Biochemist: The target is a thioredoxin domain-containing protein: MIELLFFTGKTCGVCKALKPKLLEAVQGNFPKVNIRVVDVEEEVEFTGQSMVFTLPVVIIKVDGREMARFARSFAVYEVLDKLKRLGGK

The starting nanobody, numbered sequentially along its chain, is: EVQLVESGGGLVQPGGSLTLSCAASGFLVSDYPMAWYRQAPGKKRELVAAIIDGGFTLYMDSVKGRFTISRDNAKNSVYLQMNSLRAEDTAVYYCARGSEDETGKFSWGQGTLVTVSS

Predicted starting complex, target first:
Amino acid sequence: MIELLFFTGKTCGVCKALKPKLLEAVQGNFPKVNIRVVDVEEEVEFTGQSMVFTLPVVIIKVDGREMARFARSFAVYEVLDKLKRLGGK
Amino acid sequence: EVQLVESGGGLVQPGGSLTLSCAASGFLVSDYPMAWYRQAPGKKRELVAAIIDGGFTLYMDSVKGRFTISRDNAKNSVYLQMNSLRAEDTAVYYCARGSEDETGKFSWGQGTLVTVSS
């Protein structure tokens, strides 16, 4: 099972611009990938366990294990390329 | 060389207060996300408080209203003010600096022990 975690915050302008673009691209290209949006202010314990203190962050997990991490400045195509290499469907 | 040196830990009674300090060298604390984590015996290291990108702060629920994270750019230091301490706050406290690109690689101090006991 592949899960994509998208870490965001209420005051993160870059996150707001990226979210619809990323989610649309991932859902369209990899419909079986589970997407979880994480608000760092509402899920502080999970954010701390994930060691996420910049925004935005994307983490890709395969069977619960972190396989990739993208932080601050990254393109949607980099995330899609990684999902393809990890066998996303 | 990046270094983080924690101080201010000790033995304190329940309801008491402590201020933890983290003196940084090799970088400016104003340029990085900074955090305090803690680890009690037999437990995973957990986030206590952080100053993250954009300058806002995060606190774990059990310390909200009791702990305050701050930084002093002139002294290149980060602080954790701990008030209304409880036995459950007993742990080794670690100062951490996040990375610029969130590769999951933090710089950590050696830790300072806080014991809350009657």

Structural biologist: All structures, and all verdicts on whether binding rises, falls or holds, are computed rather than measured.

Biochemist: How does binding shift, if at all, with Pro33 to Leu in the binder's CDR1?

Structural biologist: It is predicted to shift sharply downward. Pro33 rests against target Phe53, and with leucine no reliable bound arrangement emerges. The compact proline ring may fit that aromatic side chain in a way leucine cannot.

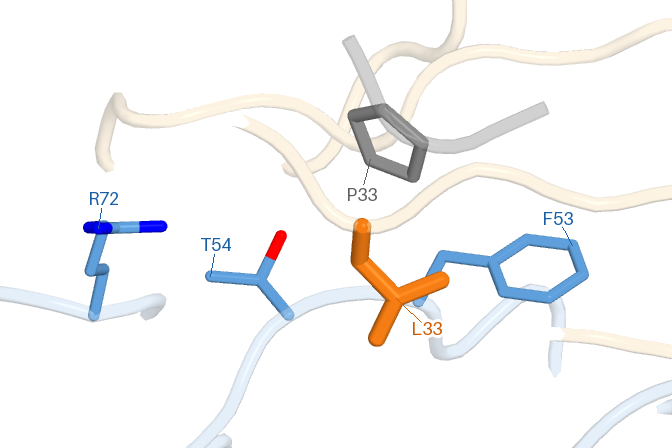
Binder Pro33 to Leu, with the old side chain gray, the new one orange, and target Phe53, Thr54 and Arg72 blue. Only one of the repeated predictions is pictured each time, with dashes for its possible hydrogen bonds; the text goes by what most predictions agree on, which may be fewer bonds.

Biochemist: Is Phe56 to Gly, in CDR2, a favourable mutation?

Structural biologist: It is predicted to be neutral, so the parent stays. Packing against target Glu41 and Leu55 disappears, suggesting the ring is dispensable. Elsewhere, binder Arg45 gains a backbone hydrogen bond to target Gln49, and binder Glu100 trades its backbone hydrogen bond to target Arg72 for packing.

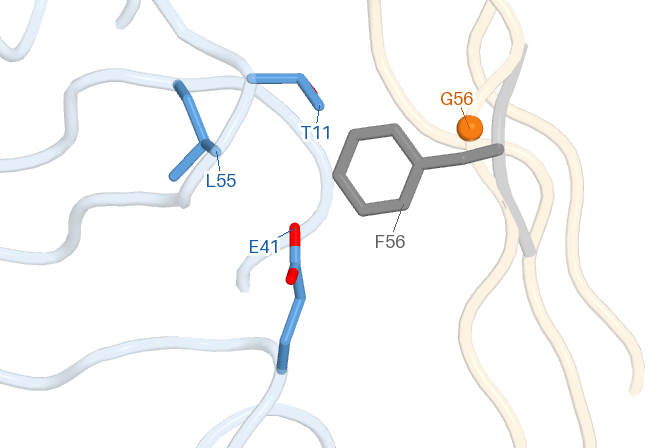
Binder Phe56 to Gly, with target Thr11, Glu41 and Leu55.

Biochemist: If the binder carries Tyr59 to Val, does binding get stronger?

Structural biologist: No, it is expected to weaken. This CDR2 tyrosine only grazes target Val44, yet the variant cannot be placed confidently on the target. So slight a contact doesn't explain the loss.

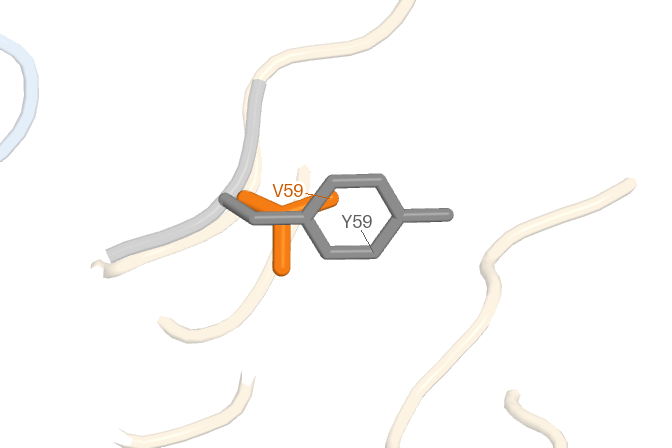
Binder Tyr59 to Val, with no target residue close enough to draw.

Biochemist: True or false: Ala50 to Tyr in CDR2 impairs recognition.

Structural biologist: True, predicted recognition suffers badly. Ala50 sets its methyl group against target Phe53, and the variant has no convincing binding mode. There is probably no room for a second ring there.

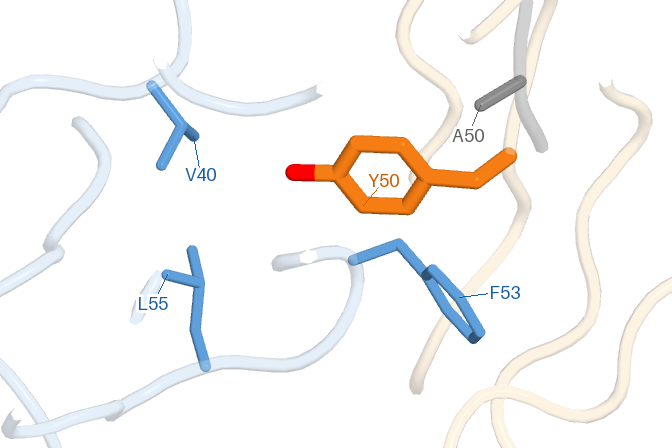
Binder Ala50 to Tyr, with target Val40, Phe53 and Leu55.

Biochemist: Suppose the parent acquires Glu102 to Asp in CDR3. Which way does binding move?

Structural biologist: Probably nowhere; the prediction is flat and the parent stays. Glutamate lies against target Arg69, and aspartate keeps that contact while adding target Ala71. Both offer a negative charge near the arginine, which may make them interchangeable.

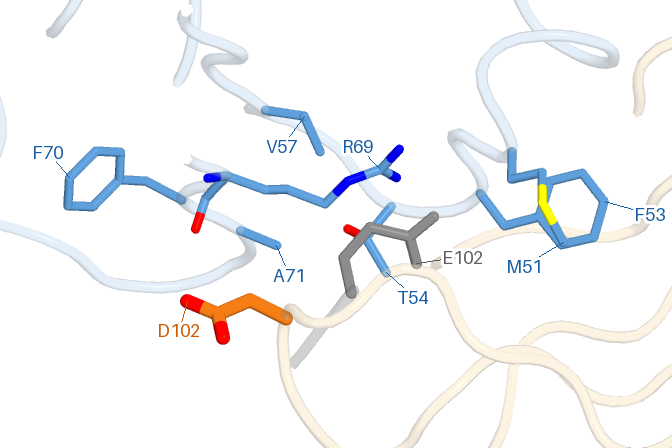
Binder Glu102 to Asp, with target residues including Arg69, Phe70 and Ala71.

Biochemist: What shift, if any, comes with binder Asp53 to Gln?

Structural biologist: Essentially none is predicted, so it isn't kept. This CDR2 residue retains its backbone-to-backbone hydrogen bond with target Phe53 and its contact with target Thr54, while the salt bridge to target Arg72 becomes simple packing. Binder Ala35 and Leu58 lose touch with target Phe53 and Val44, respectively. The charge appears optional.

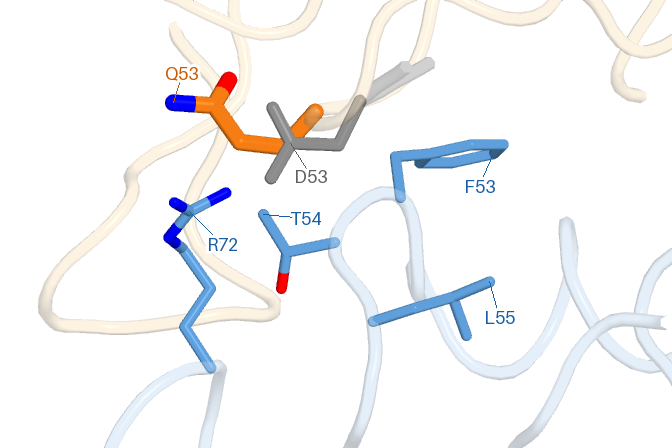
Binder Asp53 to Gln, with target Phe53, Thr54, Leu55 and Arg72.

Biochemist: Would you call Pro33 to Phe in CDR1 favourable?

Structural biologist: No, it is computed to be unfavourable. Proline's contact with target Phe53 gives way to an uncertain placement of the binder. Aromatic rings can stack, but this position seems not to offer the geometry.

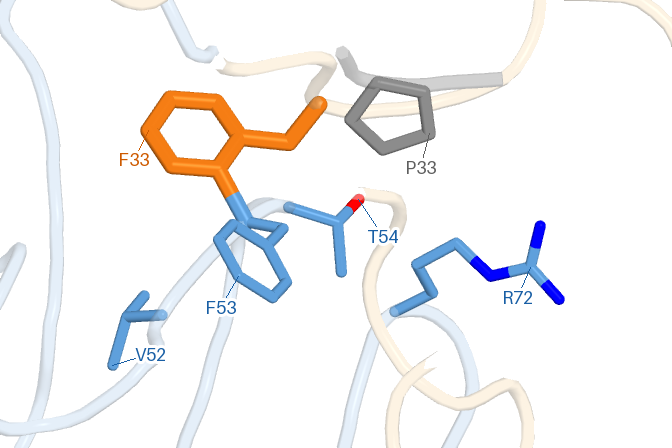
Binder Pro33 to Phe, with target Val52, Phe53, Thr54 and Arg72.

Biochemist: Would Gly104 to Gln in CDR3 strengthen binding?

Structural biologist: No, modelled binding stays about the same, and so the parent stands. Glycine brushes target Met51 and Arg69, while glutamine finds no lasting partner. Binder Leu58 loses target Val44, and binder Glu100 its backbone hydrogen bond to target Arg72, apparently at little cost.

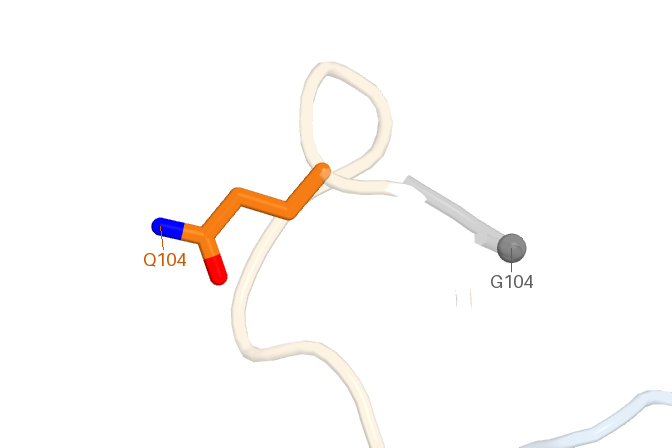
Binder Gly104 to Gln, with the old binder overlaid on the new pose and no target residue near enough to draw.

Biochemist: True or false: Phe56 to Leu in CDR2 impairs recognition.

Structural biologist: False; predicted recognition improves, and this variant becomes the parent. Leucine stays against target Glu41 and gives up target Leu55. Since glycine is neutral, a medium side chain may keep useful packing without the ring's bulk, though the contacts alone don't establish that.

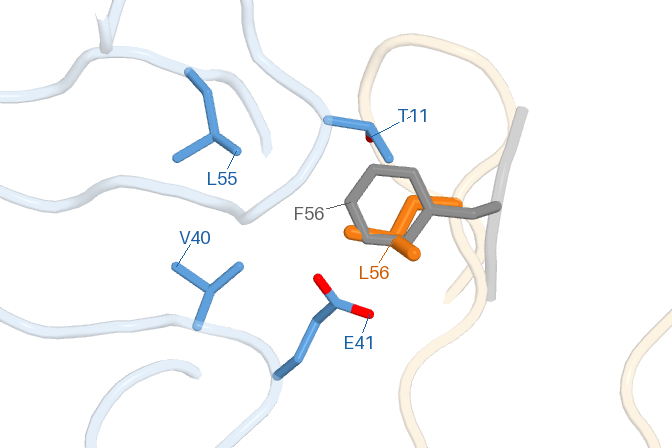
Binder Phe56 to Leu, with target Thr11, Val40, Glu41 and Leu55.

Biochemist: If this parent acquires Ile52 to Ser in CDR2, where does binding go?

Structural biologist: Downward, by the prediction. Isoleucine presses against target Phe53, which the small, polar serine hardly reaches, and the binder shifts. Its Asp53 loses the backbone bond to target Phe53 and contact with target Thr54, and its Leu56 leaves target Glu41. Binder Pro33 and Tyr37 pick up target Thr54 and Met51, respectively, but binder Glu100 approaches the like-charged target Glu66. Hydrophobic bulk here probably keeps the binder seated.

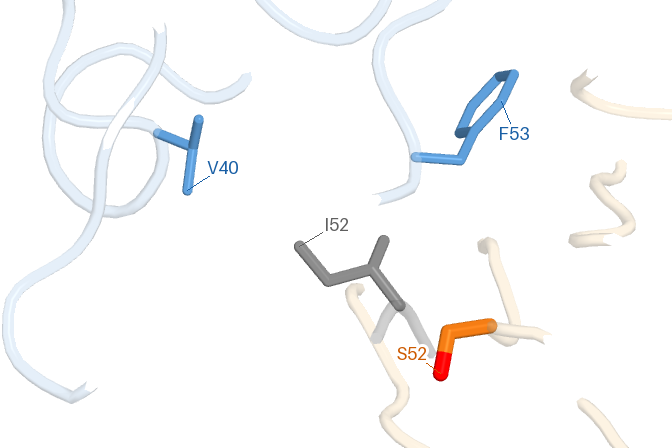
Binder Ile52 to Ser, with target Val40 and Phe53.

Biochemist: How does binding respond, if at all, to binder Pro33 to Asn?

Structural biologist: Computed binding falls. Asparagine still lies against target Phe53 and adds a hydrogen bond to its backbone, but binder Asp53 loses its own backbone bond to that residue. The new bond may simply displace a better one.

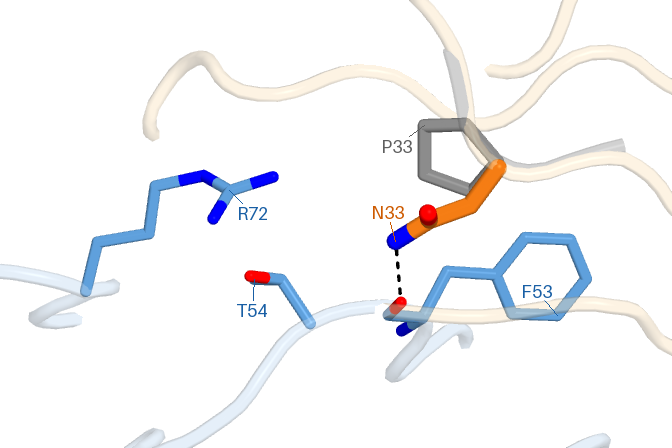
Binder Pro33 to Asn, with target Phe53, Thr54 and Arg72.

Biochemist: Is binder Ile52 to Leu a favourable mutation?

Structural biologist: Yes, it is predicted to be favourable and is carried forward. Both isomers contact target Phe53, so the contacts don't explain the gain. Leucine branches farther from the backbone and may fit the ring more comfortably.

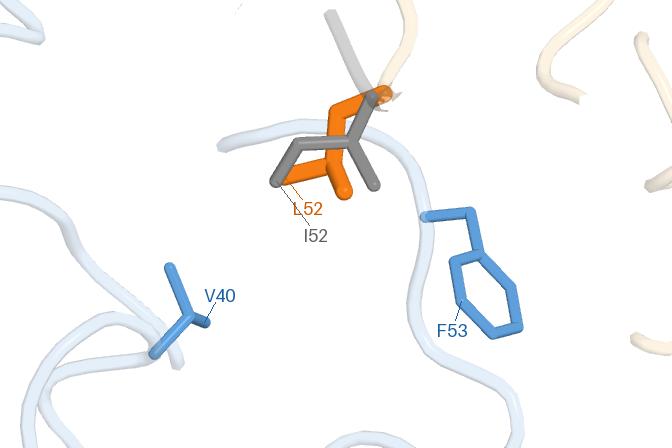
Binder Ile52 to Leu, with target Val40 and Phe53.

Biochemist: If the binder carries both Leu58 to Phe and Phe106 to Trp, does binding get stronger?

Structural biologist: No, it is expected to weaken greatly. In the parent, CDR2's Leu58 meets target Val40, Glu41 and Val44, and CDR3's Phe106 meets target Met51 and Phe53. With both enlarged, no dependable complex emerges. Crowding is plausible, but neither mutation can be blamed individually.

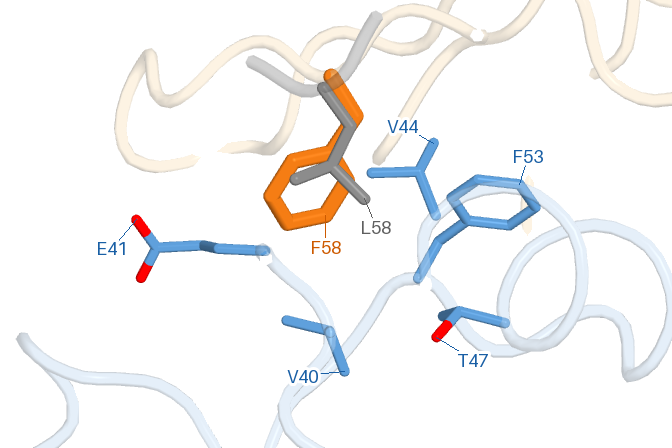
Binder Leu58 to Phe, with target Val40, Glu41, Val44, Thr47 and Phe53.

Biochemist: True or false: Glu100 to Val with Phe106 to Leu, both in CDR3, impairs recognition.

Structural biologist: False; predicted recognition improves greatly, and both mutations enter the parent. Val100 leans on target Arg72, replacing a backbone hydrogen bond, and Leu106 keeps the contacts with target Met51 and Phe53. Binder Glu102 loses target Ala71. Compact aliphatic side chains may settle better here, but the credit can't be divided between them.

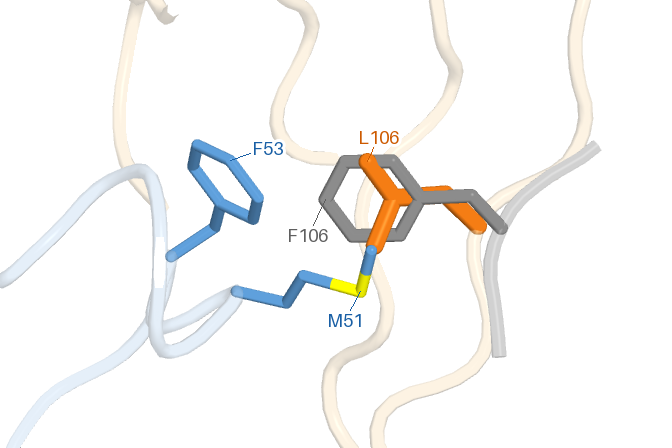
Binder Phe106 to Leu, with target Met51 and Phe53.

Biochemist: Suppose the parent takes on Ser99 to Ile in CDR3. Which way does binding move?

Structural biologist: Most likely downward, according to the prediction. Serine skims target Phe53 and Thr54, whereas isoleucine makes no persistent contact. Losing so little hardly explains the drop; the branched side chain might disturb the loop.

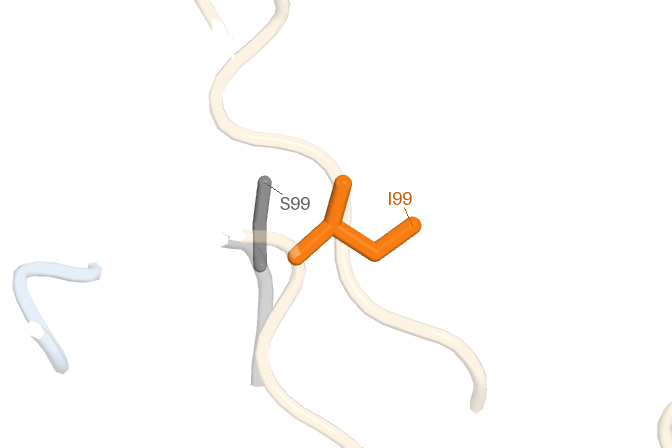
Binder Ser99 to Ile, with no target residue close enough to draw.

Biochemist: Does binding shift with binder Leu52 to Arg?

Structural biologist: It shifts steeply downward in the model. Leucine's packing against target Phe53 gives way to no trustworthy arrangement at all. A long, charged side chain is probably costly to bury beside that ring.

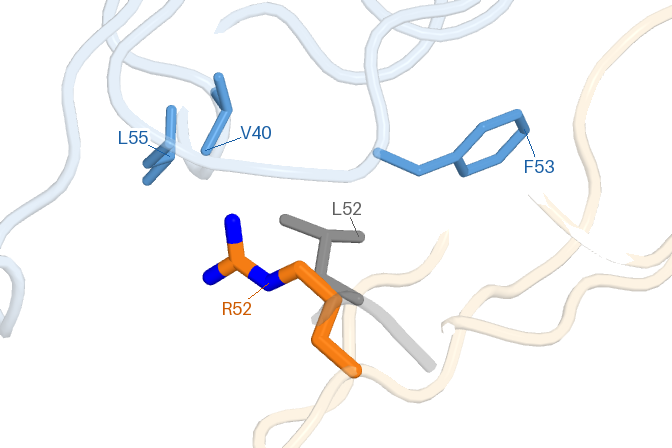
Binder Leu52 to Arg, with target Val40, Phe53 and Leu55.

Biochemist: Is Asp101 to Gly in CDR3 favourable?

Structural biologist: It is predicted neither to help nor to harm, and isn't adopted. Aspartate lightly touches target Arg69 and Ala71, and glycine only the latter, so this side chain seems to contribute little.

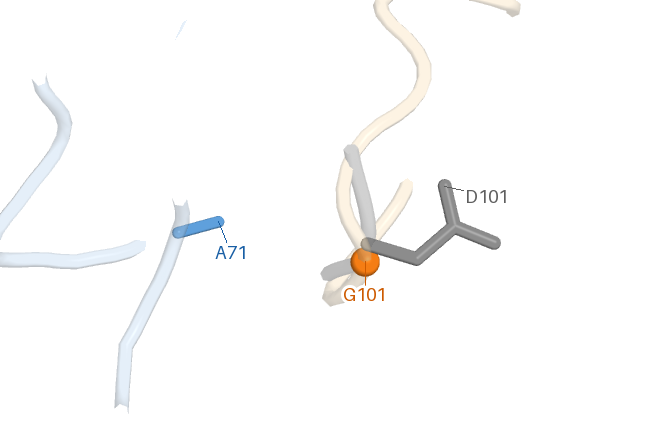
Binder Asp101 to Gly, with target Ala71.

Biochemist: Which design comes out best overall?

Structural biologist: The one carrying Ile52 to Leu, Phe56 to Leu, Glu100 to Val and Phe106 to Leu. It has a confidently modelled interface and is predicted to bind far better than the starting nanobody.

Its sequence is: EVQLVESGGGLVQPGGSLTLSCAASGFLVSDYPMAWYRQAPGKKRELVAAILDGGLTLYMDSVKGRFTISRDNAKNSVYLQMNSLRAEDTAVYYCARGSVDETGKLSWGQGTLVTVSS

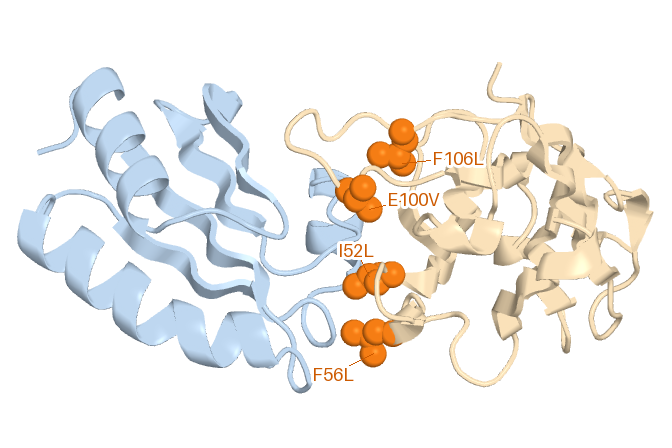
The whole final complex, with the target pale blue, the binder pale orange, and side chains that differ from the start as orange spheres.

Biochemist: What does this target want from a binder?

Structural biologist: The predictions favour a snug hydrophobic pocket around target Phe53, formed by binder Pro33, Ala35, Tyr37, Ala50, Leu52 and Leu106. Within it they prefer proline at 33, a small side chain at 50 and leucine at 52.

Hydrogen bonds flank the pocket: binder Tyr37 reaches the backbone of target Gly48, binder Arg45 makes a backbone bond to target Gln49, and binder Asp53 pairs backbones with target Phe53, a role glutamine also fills.

Around the edge, they favour moderate aliphatic side chains: binder Leu56 on target Glu41, binder Leu58 across target Val40, Glu41 and Val44, and binder Val100 on target Arg72, though the evidence for Val100 and Leu106 is joint. Binder positions 101, 102 and 104 look more tolerant.

They argue against replacing the binder's Pro33, adding a ring at 50, putting small polar or charged residues at 52, or enlarging 58 and 106 together. Binder Tyr59 and Ser99 also seem worth keeping, despite how little they touch the target.